# A minibinder at the strand edge and helix of YsnE

The starting design is a 64-residue minibinder that sits along a strand and a neighbouring helix of its target, the putative N-acetyltransferase YsnE from Rhodobacterales. All structures and outcomes here come from computation, and none has been checked by experiment.

Target sequence: MIQDCFTIDAITGPDTAVDLVLSRHFADMRAGSPEESCHVMTSQGLRNSGALLYALRDHSGEVCAVGALKPFKDGVELKSMHTVREKRGLGYGGAVLHSLLETAKFQGAKAAWLETGTQPGFAAARAMYFSAGFEECQPFGSYTADPLSTYMVLNLS

Starting design: QDDVEAGGRRWRPLRPGVYVAFQPAGYLIVREGNRLTVFRIKHHPELRRALAADPRRLARELLR

Predicted structure:
Amino acid sequence: MIQDCFTIDAITGPDTAVDLVLSRHFADMRAGSPEESCHVMTSQGLRNSGALLYALRDHSGEVCAVGALKPFKDGVELKSMHTVREKRGLGYGGAVLHSLLETAKFQGAKAAWLETGTQPGFAAARAMYFSAGFEECQPFGSYTADPLSTYMVLNLS
Amino acid sequence: QDDVEAGGRRWRPLRPGVYVAFQPAGYLIVREGNRLTVFRIKHHPELRRALAADPRRLARELLR
């Protein structure tokens, strides 16, 4: 198998490596944002909300990135999109994003929604979403306007 | 024909329950249930040539 391959699997039960990645993600969000503006969910919280968590692993089996799909309207919400700090700049965030979008399309989703931060630390994420064709939109679902949040949508039809 | 159209993309069967699709961003994606195996091929000229020649054969070789 070539070294430039990876797998993306749904996480349906306990996974220590994935839970560690989520724990670091949550800690990073608290360090960069007030708790009331933080929209990060724990692995158990994601499962309880009806979201399906996926993990990207490189050819060595290391978890490099995560993301979740949650049913919303006639499509999905992307949640918990996170690339492991030591693995950034290697294309794993984009790989997770595009793979989850293909999964959503395969399942018949008509659109994908997401929330991300407005702070400089989220500039790379925002650029990635814009590059994939996401456009800014109004807050959706139970979200409300928040100066620390940007809401985006992509038509999948 | 065995192809599956989903989300505006043609998924081609490799074997029962296993499908392959090609993303414009340079990814070859193989789906088996809830598992995706993804190959970044845009940076590998030999894989791009093999993709152009026979996408399904390339996917079968990479999965071995």

The binder's fourth strand pairs with the target's, with backbone hydrogen bonds running from binder L36, V38 and R40 to target I8, F6 and D4. Binder Q23, I29 and R31 face the target helix that carries H98, E102 and F106, and a binder loop bearing R9 and W11 reaches the same helix.

## The paired strand and the loop beside the helix

What happens when R40Y puts an aromatic ring on the binder's fourth strand? Predicted binding is about the same, and the starting design remains the running best. Arginine forms a salt bridge with target D4 and hydrogen-bonds to the backbone of target L90. Tyrosine gives up both, along with the backbone bond to D4, but lies against target F6, L90 and G91, which may compensate.

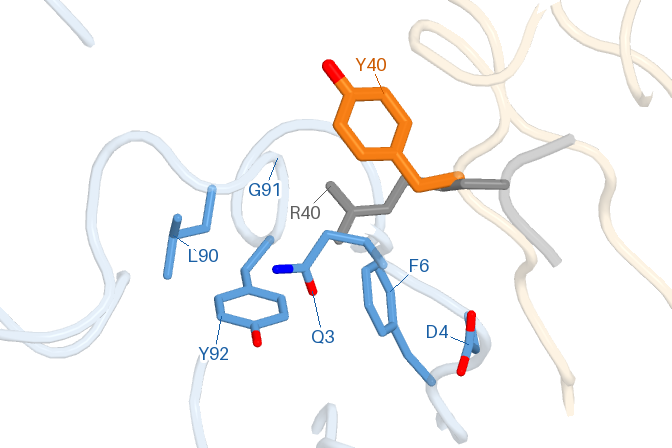
R40Y near target D4, F6, L90 and G91, with the old side chain in gray, the new one in orange and target residues in blue. In every panel, a dashed line is a polar contact in that particular model; some don't hold up in repeat predictions, and the text doesn't count them.

How does the binder's loop respond to the shorter, uncharged side chain of R9S? The predicted gain is large, and this mutant becomes the running best. Arginine makes a salt bridge with target E102 but also brings its positive charge close to target K105. Serine hydrogen-bonds to E102 and rests against K105, so relief from repulsion plausibly outweighs the lost salt bridge.

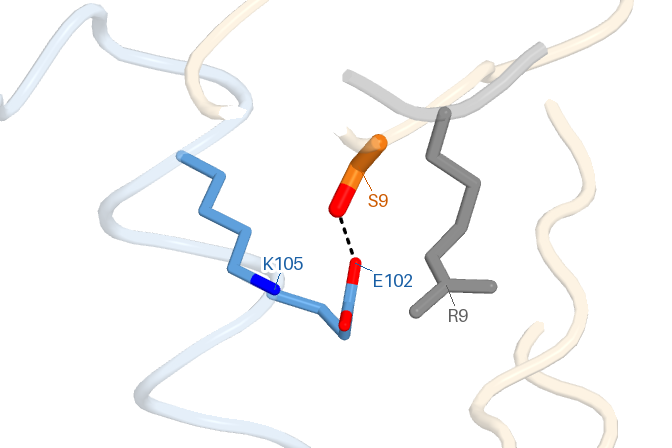
R9S beside target E102 and K105.

What does L36P do within the paired strand? It is predicted to destabilize the complex severely, so leucine stays. Leucine makes a backbone hydrogen bond with target I8 and touches both I8 and S99, whereas the mutant cannot be placed reliably on the target. Proline lacks an amide hydrogen and fits strands poorly, so it probably disrupts the pairing.

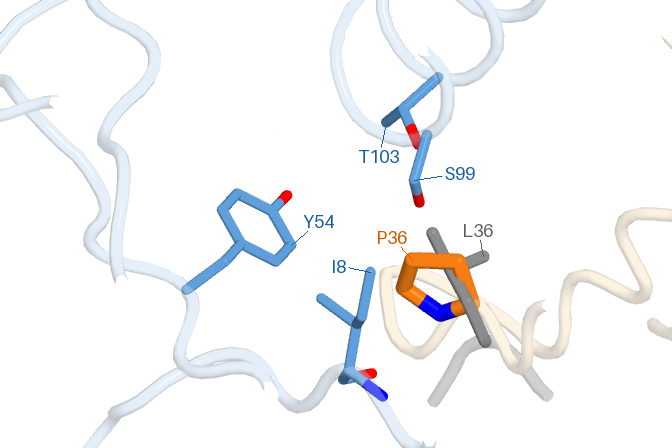
L36P with target I8, Y54, S99 and T103.

Does it matter if G7A adds a methyl group to the loop? The mutant scores level with the running best and is not kept. Glycine only grazes target K105, L156 and S157, and alanine makes no lasting contact, which suggests that little depends on this position.

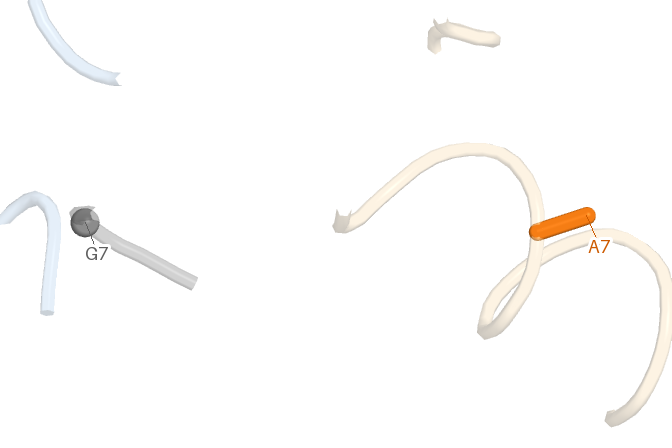
G7A, with the old binder laid onto the new pose and no target residue close enough to draw.

Back on the fourth strand, how does the short, branched side chain of R40V fare? It brings a predicted loss and is set aside. Valine keeps the backbone bond to target D4 and still touches D4 and F6. However, it loses the salt bridge and the bond to target L90, and it may be too small to offer packing in exchange.

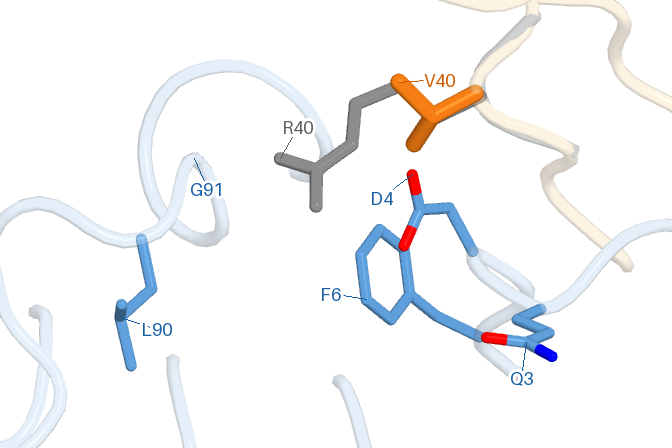
R40V among target D4, F6 and L90.

And R40K, which retains the positive charge? This mutant is also expected to be a weaker binder than the running best. Lysine preserves the backbone pairing, the packing and the hydrogen bond to target L90, but forms no salt bridge with target D4. Charge alone seems unable to reproduce what arginine's broad guanidinium group does here.

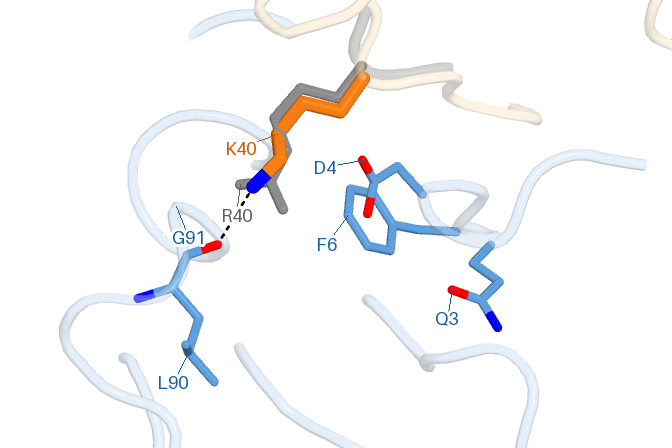
R40K with target D4, F6 and L90.

## Across the face of the binder's sheet

What follows when Q23Y places a ring on the second strand? The result is a large predicted loss, and glutamine stays. Both side chains lie against target H98 and E102, but only glutamine hydrogen-bonds to H98. Binder Y27 also loses its bond to the backbone of target A95, so the bulkier residue may disturb how the sheet meets the helix.

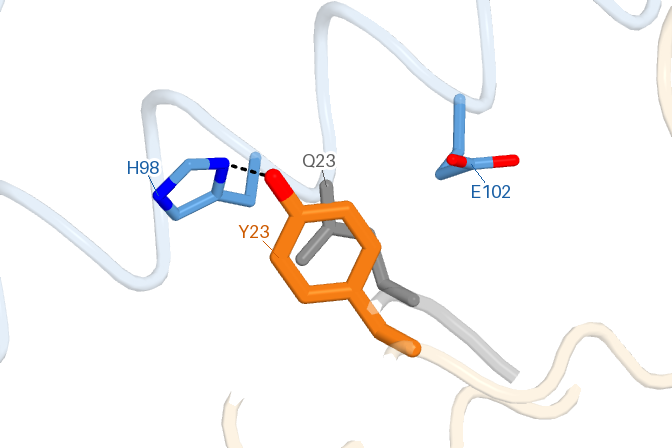
Q23Y facing target H98 and E102.

How does the fourth strand take the larger ring system of R40W? The mutant scores below the running best and is dropped. Like tyrosine, tryptophan trades arginine's polar side-chain contacts for packing against target F6, L90 and G91. Here, though, binder N34 also loses its backbone bond to target A10, hinting that the bulk unsettles the far end of the pairing. Tyrosine was tried before R9S, so the two rings are not strictly comparable.

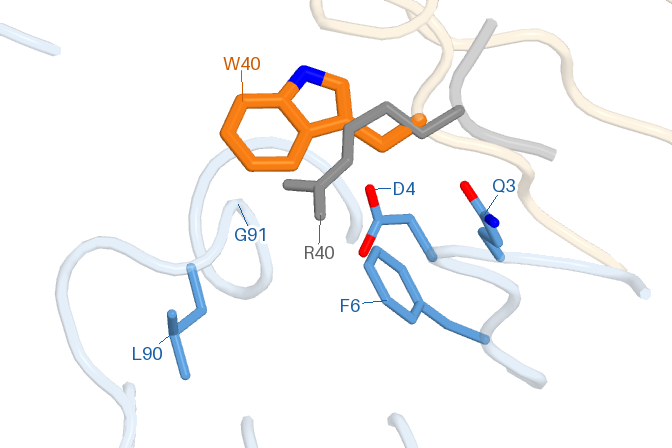
R40W near target D4, F6, L90 and G91.

On the third strand, what is the effect of I29Y? It makes a far poorer predicted binder and is not carried forward. Isoleucine nestles against target S99 and E102, while tyrosine only brushes the helix. The binder shifts, and its Q23 and A25 lose contact with target H98, as though the ring cannot fit the available space.

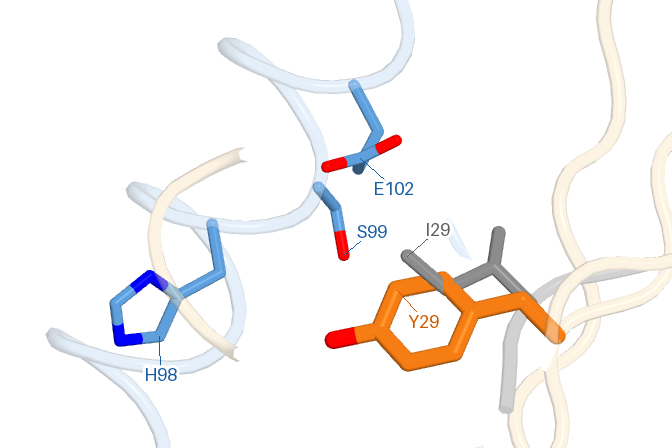
I29Y opposite target H98, S99 and E102.

## The binder's helices and loop

What would you expect from R56P, in the binder's second helix? It is predicted to stabilize the complex, and it joins R9S in the running best. Neither residue has a steady contact with the target. Elsewhere, binder F39 gains contact with target I2 and binder R40 gains a backbone bond to target Q3, while other contacts disappear. Proline may adjust the helix, but the contacts give no clear explanation.

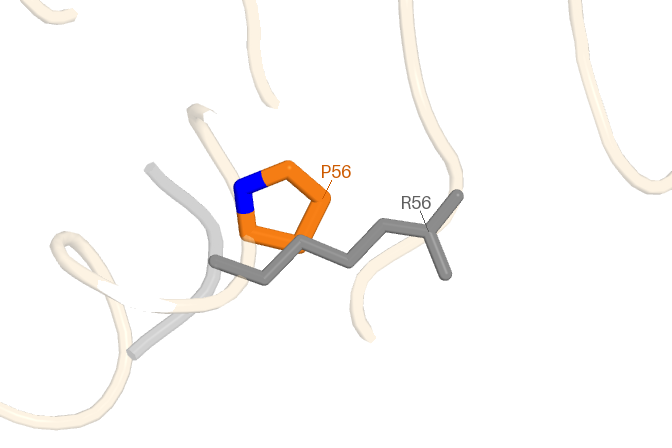
R56P, with no target residue near enough to be shown.

Does the type of ring matter when W11Y alters the loop? It appears to, since the mutant is expected to bind more weakly, and tryptophan is retained. Both residues hydrogen-bond to the backbone of target E102 and touch target F106. Tyrosine adds another hydrogen bond to E102 but no longer packs against it, suggesting that tryptophan's broader surface is worth more.

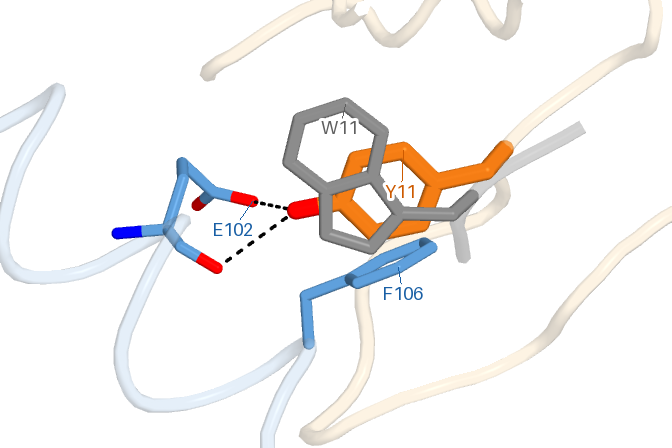
W11Y alongside target E102 and F106.

What comes of trimming a side chain in the first helix with L51A? A predicted gain follows, and the running best now carries R9S+R56P+L51A. Neither leucine nor alanine holds a contact with the target, and backbone bonds to target M1 and Q3 are actually lost. The interface contacts do not account for this result.

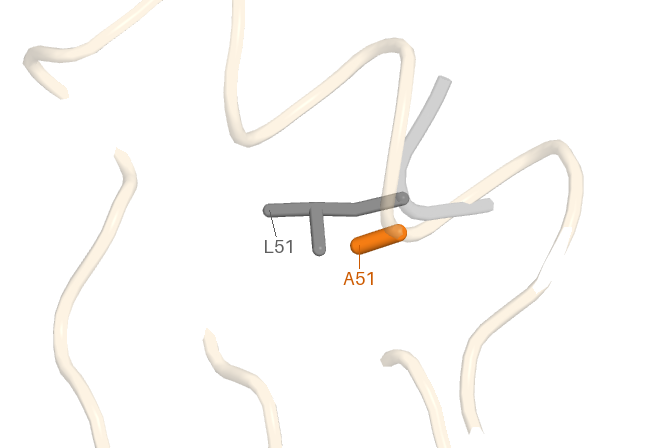
L51A, with no target residue within drawing distance.

## Side chains along the helix and strand edge

What changes when Y27F removes a hydroxyl from the third strand? Predicted binding hardly moves, and the running best keeps tyrosine. Both rings rest on target A95 and H98, and phenylalanine also reaches G94. In this design the ring seems to do the work.

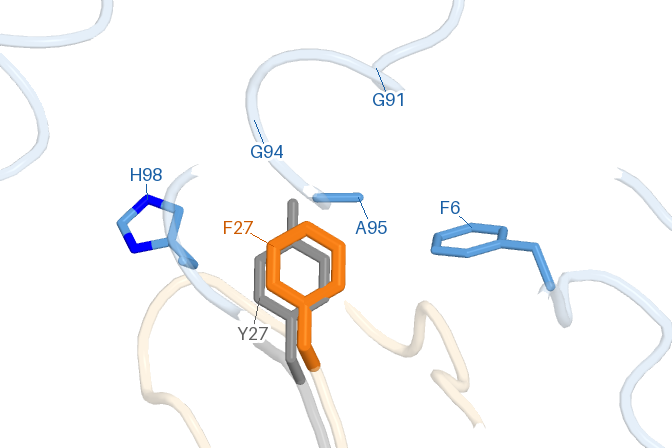
Y27F near target G94, A95 and H98.

How does F39L, which swaps one hydrophobic side chain for another, affect the paired strand? The mutant is a poorer predicted binder, so phenylalanine remains. Its ring spans target I2 and C5, whereas leucine reaches only C5. Covering less of this nonpolar patch is the likely cost.

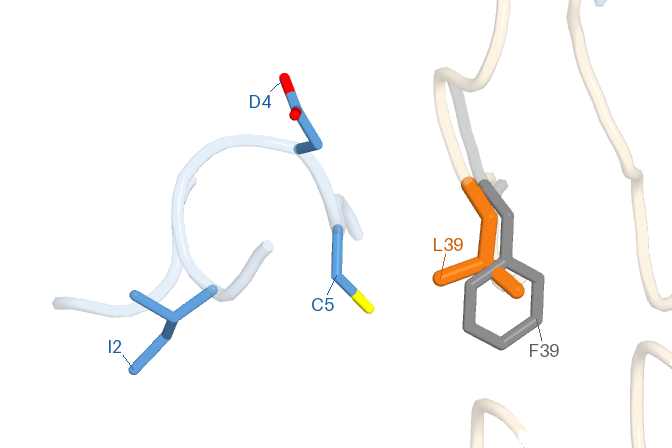
F39L with target I2, D4 and C5.

What if I29S makes the third strand's isoleucine small and polar? This mutant scores below the running best and is discarded. Serine loses the packing against target S99 and E102, and the hydrogen bonds from binder W11 and Q23 to the helix go too. Taken with I29Y, this suggests a site suited to a medium-sized hydrophobic residue.

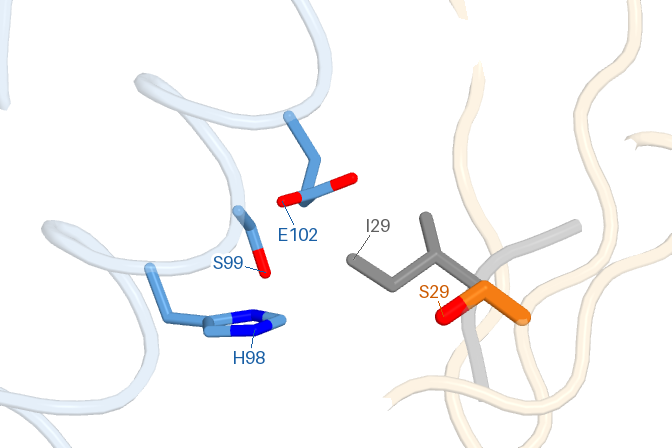
I29S facing target H98, S99 and E102.

How does the second strand respond to the negative charge of Q23E? The prediction is essentially unchanged, and glutamine is kept. Glutamate preserves the hydrogen bond to target H98 and the packing against H98 and E102, despite sitting near the like charge of E102. Set beside Q23Y, this implies that shape and hydrogen bonding count for more than charge here.

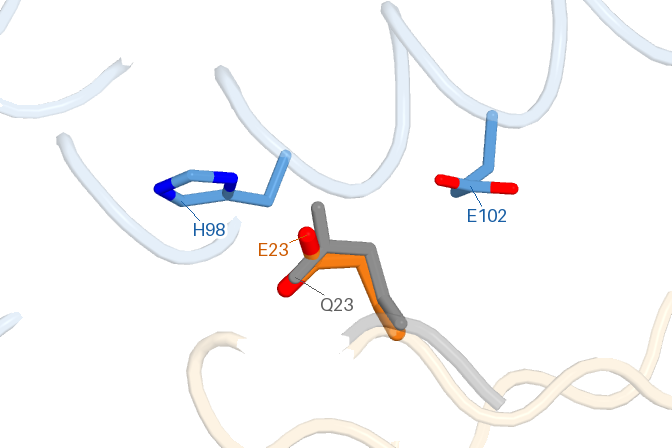
Q23E next to target H98 and E102.

## The loop near target E102 and K105

Does the long, charged side chain of G7K make a difference? The mutant scores about even with the running best, which stays as it is. Glycine only skims target L156 and S157, and lysine, like alanine before it, finds no steady partner.

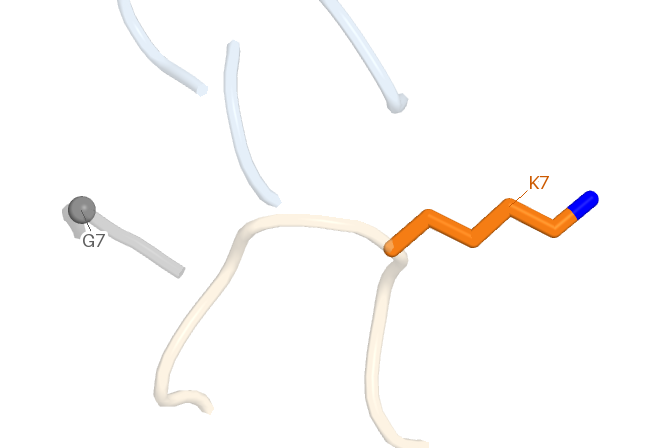
G7K, with the old binder overlaid on the new pose and no target residue close enough to draw.

What does S9R do now that both binder helices carry substitutions? It causes a large predicted loss, so serine stays. Arginine replaces serine's hydrogen bond to target E102 with a salt bridge and again approaches target K105. The same preference thus appears in both directions, supporting the inference that the neighbouring positive charge makes arginine costly.

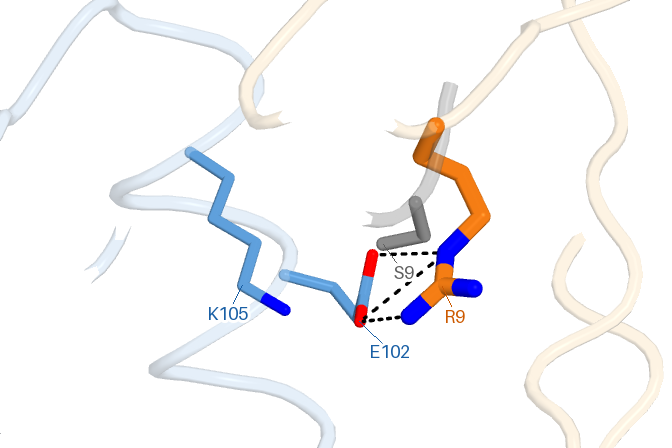
S9R with target E102 and K105.

## The whole interface

The best design overall is R9S+L51A+R56P. It is expected to be a far stronger binder than the starting design, and its interface is modelled with confidence.

Final design: QDDVEAGGSRWRPLRPGVYVAFQPAGYLIVREGNRLTVFRIKHHPELRRAAAADPPRLARELLR

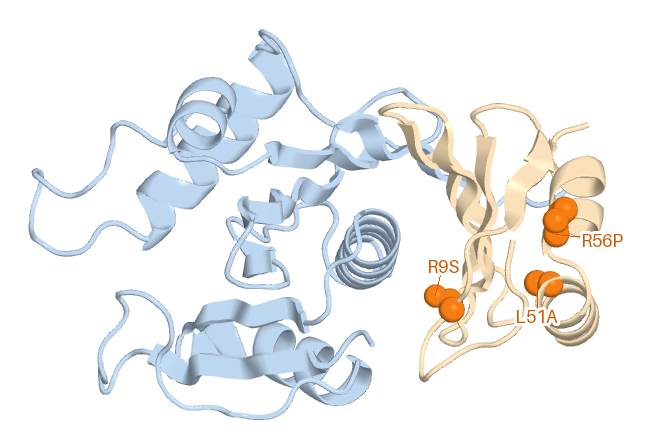
The final complex, with the target in pale blue, the binder in pale orange and the side chains that differ from the start as orange spheres.

Along the target's strand, the predictions favor unbroken backbone pairing through binder positions 36, 38 and 40, with phenylalanine at 39 covering target I2 and C5. Arginine suits position 40, where it engages target D4, F6 and L90. Of the replacements tried, only tyrosine keeps pace with it.

Against the target's helix, they favor a medium-sized hydrophobic residue at binder position 29, glutamine or glutamate at 23 to bond with target H98, tryptophan at 11, and a small polar residue such as serine at 9. Either tyrosine or phenylalanine serves at 27, and position 7 tolerates both alternatives tried. Away from the interface, alanine at 51 and proline at 56 are favored for reasons the contacts leave open.

The choices that the predictions most strongly disfavor are proline at 36 in the paired strand, bulky tyrosine at 23 or 29, and arginine at 9, where reaching target E102 also brings a positive charge up against target K105.